# Side-chain replacements in a minibinder against a family 9 glycosyltransferase

The target was a bacterial protein annotated as a member of glycosyltransferase family 9, and the sequence used may be a single domain of it.

Target sequence: MGVIKGKIQRGLGESKNTVHEQIPFFRECFPEVASCQEGTINILLEKPLVILTPDFTSAPLPWHPAFKVVKGGEVFKFVRCSITVEGCKPVKAWIYKAQFSPYHDNPFYIEVIAPPIGFSGEPNCSIEILSHCSEGFVVVDDSERPAATT

Starting minibinder, 93 residues: MEKNIYFIKVIFDADAKEVLKIIKLYNDGSSEEYPEEDLPKNVSLEDVKKLVDKLVEEAMEELKGKGRRLALVYTEYYPEQDVYIFNALFLKR

In silico complex, binder last:
Amino acid sequence: MGVIKGKIQRGLGESKNTVHEQIPFFRECFPEVASCQEGTINILLEKPLVILTPDFTSAPLPWHPAFKVVKGGEVFKFVRCSITVEGCKPVKAWIYKAQFSPYHDNPFYIEVIAPPIGFSGEPNCSIEILSHCSEGFVVVDDSERPAATT
Amino acid sequence: MEKNIYFIKVIFDADAKEVLKIIKLYNDGSSEEYPEEDLPKNVSLEDVKKLVDKLVEEAMEELKGKGRRLALVYTEYYPEQDVYIFNALFLKR
Repeated sequence: MGVIKGKIQRGLGESKNTVHEQIPFFRECFPEVASCQEGTINILLEKPLVILTPDFTSAPLPWHPAFKVVKGGEVFKFVRCSITVEGCKPVKAWIYKAQFSPYHDNPFYIEVIAPPIGFSGEPNCSIEILSHCSEGFVVVDDSERPAATT
Repeated sequence: MEKNIYFIKVIFDADAKEVLKIIKLYNDGSSEEYPEEDLPKNVSLEDVKKLVDKLVEEAMEELKGKGRRLALVYTEYYPEQDVYIFNALFLKR
């Protein structure tokens, strides 16, 4: 698997609150992410990424009762990766996929959680799926990127 | 440029026998989501599989001759919820 290039984007503005509420559940079921910042790094990829076999899939987690959720809560999937933000050292991170996130509908757009990485603005970055930790994913070859959904 | 479908998602609650969401995404960033009154209820998994097949066939017909292909069809199953999420991705050749 090669390195997938992308650009960090401002998110919907809700991710800090959302991840803050979710992390206590993750600490129990997937403690690898215990030291991550309470927010996502949102990345628009140059190539689409579809994850078929995540490294970890949670049980339904009842992290937010106000969301419309199917029976018992929301399922979360994680893929171990390395993120290299332009001007920074590579950092171990996790592609984070919430079952009902609208970002699930755009395969060029991923959400990553990581320990603090000290960057500002919207720098370029690269993602490398960690081969020794990862179970299959699909980078779908496409020459045209759809416009971001809202 | 022509507006072309690139993604279809169908969310099915097999326990409740209800389709919860049908959405089509287009390459211009627009989307079409079925209103709740048009979502099938009292349906089996087999009914929904046929619905997904029909949606994919209609999309393929709409894309015929436009240099686009069915790139990936994948289904996610969440056993603790008995929920299926059907996905179809259409990309440029």

The site consisted mostly of loops. It included hydrophobic target residues (V50, L52, V75, F100, P107), lysines (K71, K77, K97), a helical aspartate (D105) and an acidic C-terminal tail. The binder faced it mainly with β-strands.

All structures and effects described here came from a structure prediction model, and binding was never measured. Each trial was compared with the template, the best design up to that point, and replacements were carried forward only where stated.

## Trial 1: F7→T and Y78→F

Together, F7→T and Y78→F were predicted to improve binding, and both entered the template. On strand 1, F7 had rested against target D105, whereas T7 hydrogen-bonded to its backbone. On strand 4, F78 lacked the tyrosine hydroxyl but retained the packing against target V75, K77 and Q99. The pairing left each replacement's contribution unresolved.

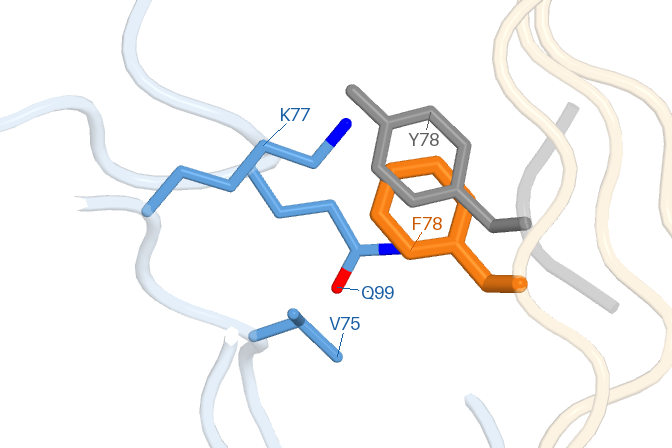
Y78→F with target V75, K77 and Q99, showing the old side chain in gray, the new in orange and target residues in blue. Only one of the repeated predictions is pictured each time, with dashes for its possible hydrogen bonds; a bond that most other predictions lack is treated as absent in the text.

## Trial 2: L25→R

With L25→R, predicted binding was improved, and the arginine was kept. On strand 2, leucine had touched target D105 and N106. Arginine gave up N106 but added a salt bridge to its packing against D105, so charge pairing probably explained the gain. Binder N27 and Q81 also gained backbone hydrogen bonds to target A147 and K71, respectively.

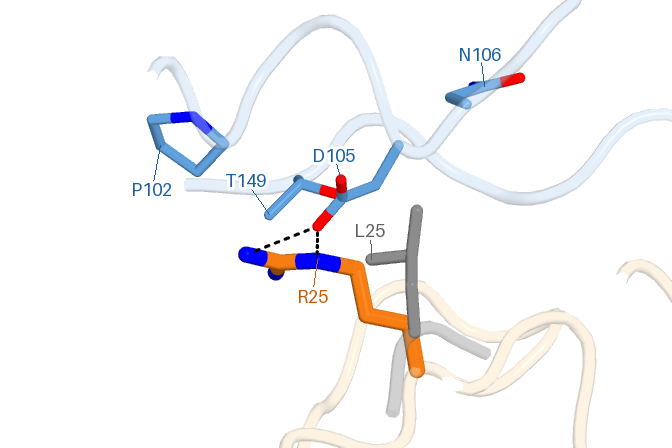
L25→R with target P102, D105, N106 and T149.

## Trial 3: K9→Y and F78→Y

The predicted effect of K9→Y with F78→Y was strongly negative. On strand 1, Y9 lay against target H104 and D105 but lost the lysine's salt bridge to D105. Binder E76 also lost its bridge to target K97. Because Y78 had the same partners as F78, the missing charge pairs seemed the likelier cause, although neither replacement was tested alone.

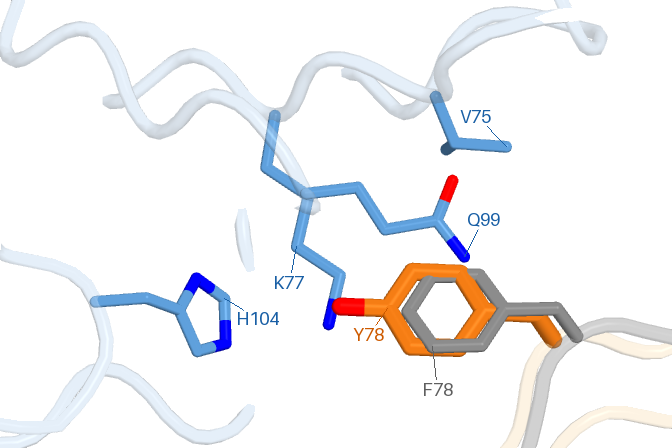
F78→Y with target V75, K77, Q99 and H104.

## Trial 4: L89→E

L89→E made the design far less likely to bind, by the model. The strand 5 leucine had packed against target P107, and the glutamate variant could not be placed reliably. Burying a carboxylate against a nonpolar proline ring was probably too costly.

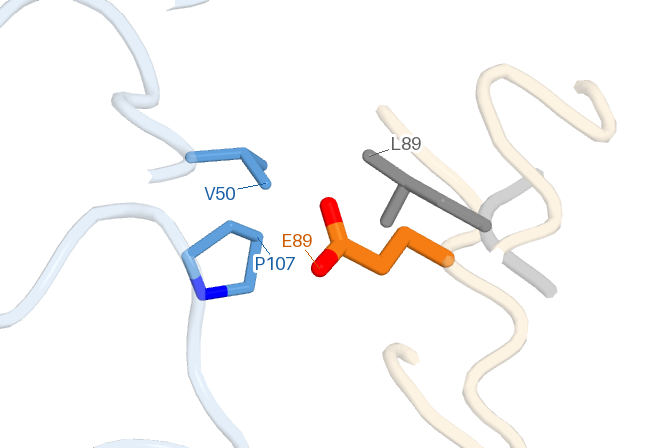
L89→E with target V50 and P107.

## Trial 5: I11→V and Q81→R

I11→V with Q81→R was predicted to impair binding severely, and no dependable complex emerged. I11, on strand 1, had contacted target F100. Q81, in a loop, had packed against target P60 and K71 while hydrogen-bonding to Q99 and the backbone of K71 and G73. Valine may have been too short, or arginine ill suited to a niche beside a lysine.

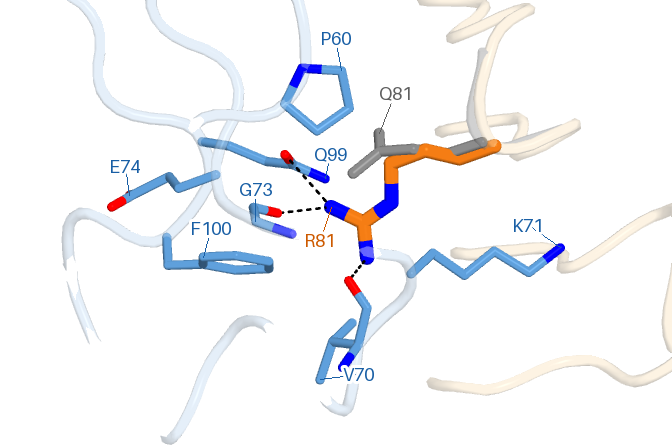
Q81→R with target P60, K71, G73 and Q99.

## Trial 6: Q81→Y

Q81→Y sharply reduced predicted binding, leaving the binder's placement uncertain. A glutamine amide can donate and accept hydrogen bonds within a small space. The bulky ring probably could not reproduce its bonds to target Q99 and the loop around G73.

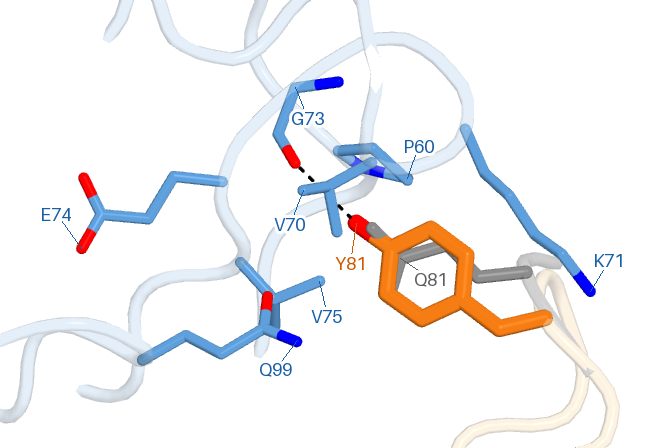
Q81→Y with target P60, K71, G73 and Q99.

## Trial 7: D13→N

After D13→N, predicted binding was essentially unchanged, and the template kept D13. This strand 1 aspartate had formed a salt bridge with target K71, whereas asparagine only grazed target V70. The bridge appeared dispensable, perhaps because binder D15 could also pair with that lysine.

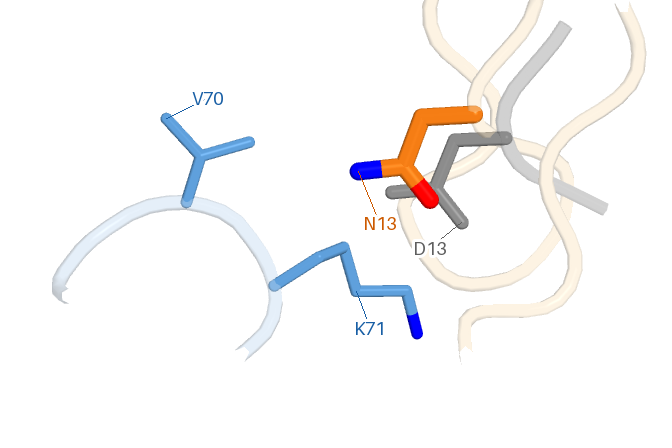
D13→N with target V70 and K71.

## Trial 8: L89→Y

The predicted effect of L89→Y was neutral, so leucine stayed. Tyrosine preserved the contact with target P107 and also reached V50, without evident benefit. Set beside the glutamate result, this suggested that position 89 tolerated bulk more readily than negative charge.

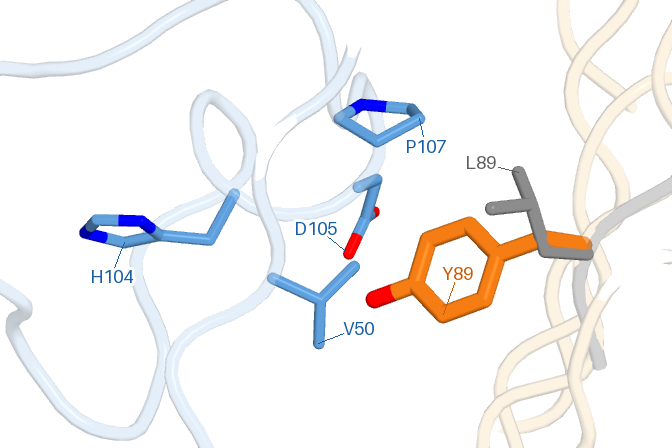
L89→Y with target V50, H104, D105 and P107.

## Trial 9: A71→M and E76→H

With A71→M and E76→H, both on strand 4, the modelled interface deteriorated greatly, and no trustworthy arrangement remained. A71 had only brushed target V140, while E76 had formed salt bridges with target K77 and K97. Histidine lacked the negative charge for those lysines, although crowding by methionine may also have contributed.

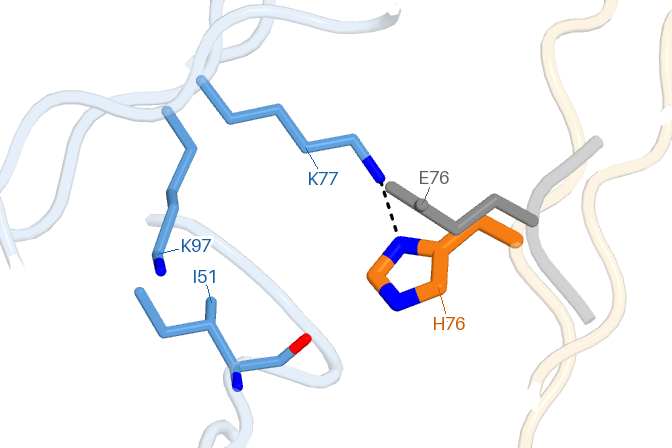
E76→H with target I51, K77 and K97.

## Trial 10: Y6→F

Y6→F left predicted binding about the same and was not adopted. The strand 1 ring stayed against target N106 but exchanged P146 for P107 and F108. One set of nonpolar contacts apparently compensated for the other, with little need for the hydroxyl.

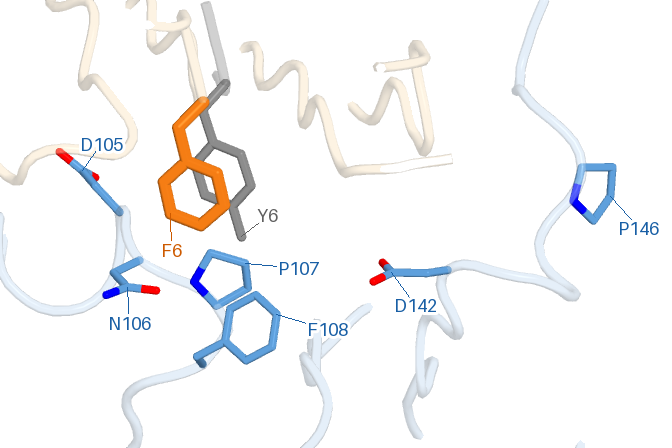
Y6→F with target N106, P107, F108 and P146.

## Trial 11: T7→F

T7→F was predicted to improve binding greatly, and the starting phenylalanine returned to the template. By this stage T7 scarcely reached target D105, whereas the ring packed against it, probably filling the space better. This hinted that the gain in trial 1 had come from Y78→F, though the arrival of R25 could have altered the preference at position 7.

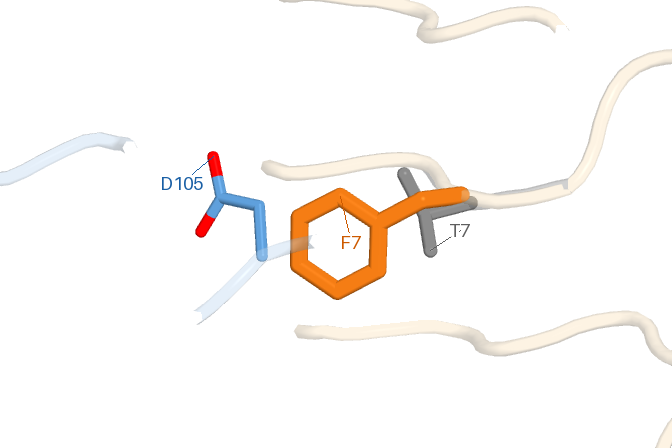
T7→F with target D105.

## Trial 12: F78→A and Q81→M

Combining F78→A with Q81→M made binding much less likely, by the model, which found no convincing placement. Alanine removed the ring that had covered target V75, K77 and Q99. Methionine lacked the amide that had bonded to target Q99 and the backbone of V70 and G73. Either loss might have sufficed.

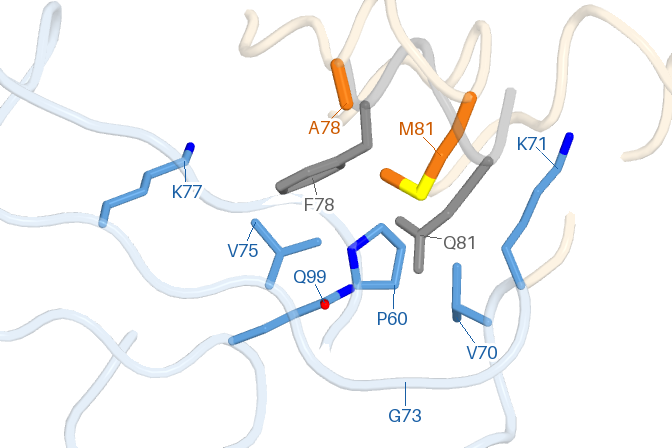
Q81→M and F78→A with target P60, V70, K71, G73, V75, K77 and Q99.

## Trial 13: R25→A

R25→A had a large negative predicted effect. Alanine hardly touched target D105, losing both the arginine's packing and its salt bridge. New packing of binder K9 against D105 did not make up the difference. Arginine had thus outperformed both leucine and alanine, consistent with a need for reach and positive charge.

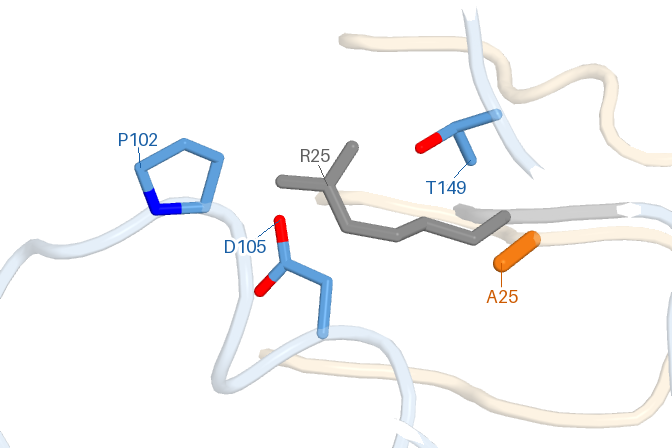
R25→A with target P102, D105 and T149.

## Trial 14: K9→H and S31→T

With K9→H and S31→T, predicted binding was greatly reduced. H9 touched target D105 without forming the lysine's salt bridge, and binder E76 again lost its bridge to target K97. On strand 3, T31 lost only the serine's marginal contact with target T149, making position 9 the more plausible cause.

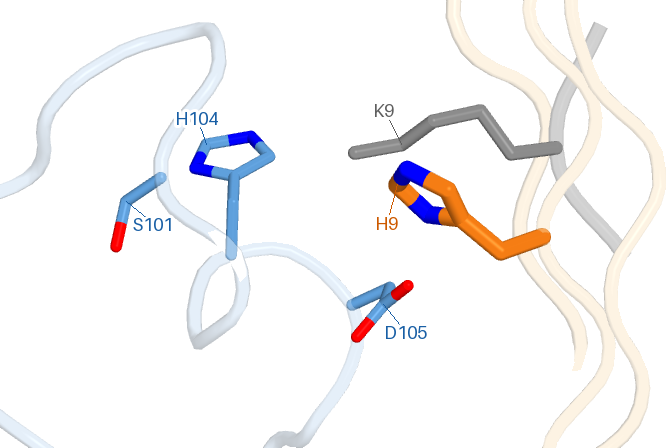
K9→H with target S101, H104 and D105.

## Trial 15: I11→P

After I11→P, the modelled interface deteriorated markedly. Isoleucine had packed against target F100, whereas proline made no lasting contact. Lacking a backbone NH, proline may also have disturbed strand 1, which carried F7 and K9.

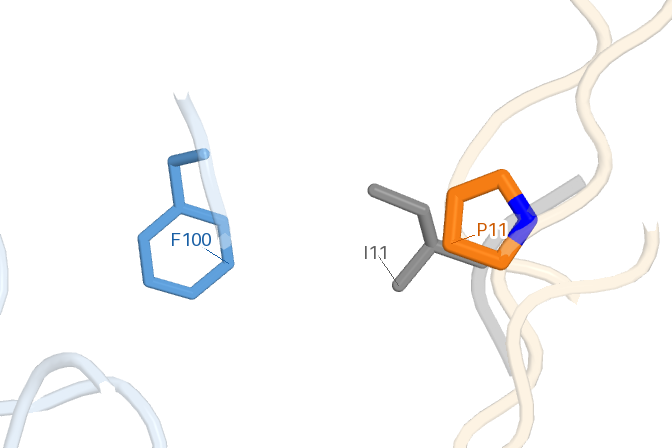
I11→P with target F100.

## Trial 16: K9→L and Y74→T

K9→L with Y74→T was predicted to impair binding heavily and gave no well-defined complex. Leucine could not form the salt bridge to target D105. On strand 4, threonine was probably too small to cover target V50 and L52 as Y74 had. The two effects could not be separated.

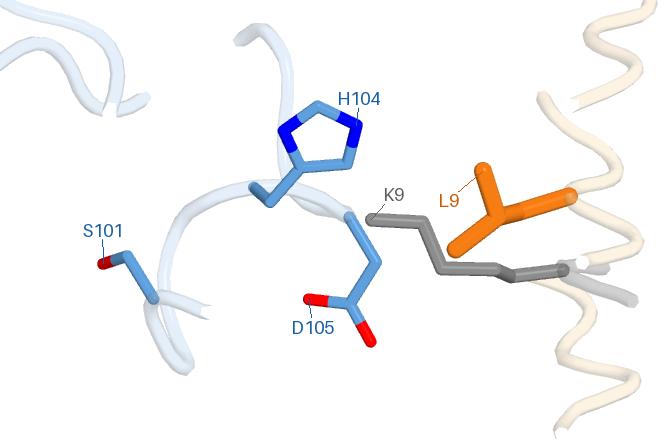
K9→L with target S101, H104 and D105.

## Trial 17: G29→L and Q81→N

For G29→L with Q81→N, the predicted effect was strongly negative. On strand 3, G29 had skimmed target A147 to T150, while leucine found no steady partner. The shorter N81 retained target P60, K71 and Q99 but lost the hydrogen bonds to the backbone of V70 and G73. The binder also shifted, separating its R25 from target D105. Either replacement could have driven that movement.

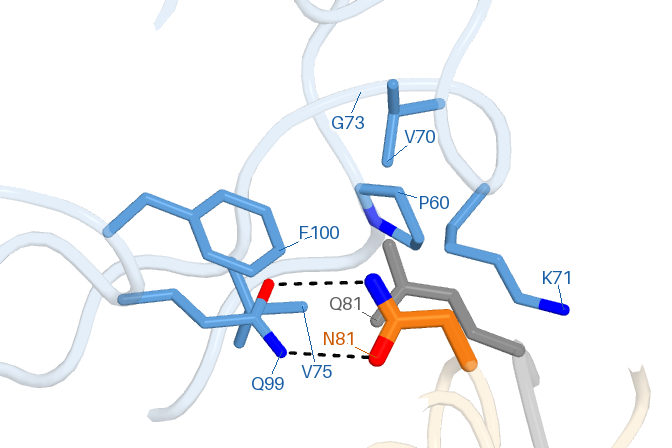
Q81→N with target P60, V70, K71, G73 and Q99.

## The resulting design

The best design came from trial 11. It differed from the start only by L25→R and Y78→F, yet its predicted binding was greatly improved and its interface was modelled with confidence.

Final sequence: MEKNIYFIKVIFDADAKEVLKIIKRYNDGSSEEYPEEDLPKNVSLEDVKKLVDKLVEEAMEELKGKGRRLALVYTEYFPEQDVYIFNALFLKR

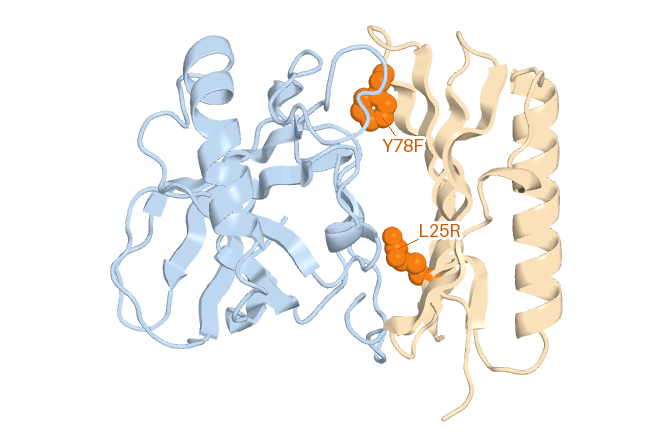
The final complex, with the target pale blue, the binder pale orange and side chains differing from the start as orange spheres.

## What this target wanted from a binder

Around target D105, the predictions favored an aromatic ring at binder position 7 and long, positive side chains at 25 and probably 9. At position 81 they favored glutamine, whose amide reached both target Q99 and the neighboring loop backbone.

The preferred design also placed E76 by target K77 and K97, F78 against V75, and Y74 over V50 and L52, although these binder positions, like 9, were changed only in pairs. Hydrophobic side chains at binder positions 11 and 89 suited target F100 and P107.

Binder positions 6 and 13 tolerated conservative replacements. The predictions argued against negative charge at 89, proline at 11, alanine at 25 and tyrosine at 81 and, less directly, against removing the charges at 9 and 76 or the rings at 74 and 78.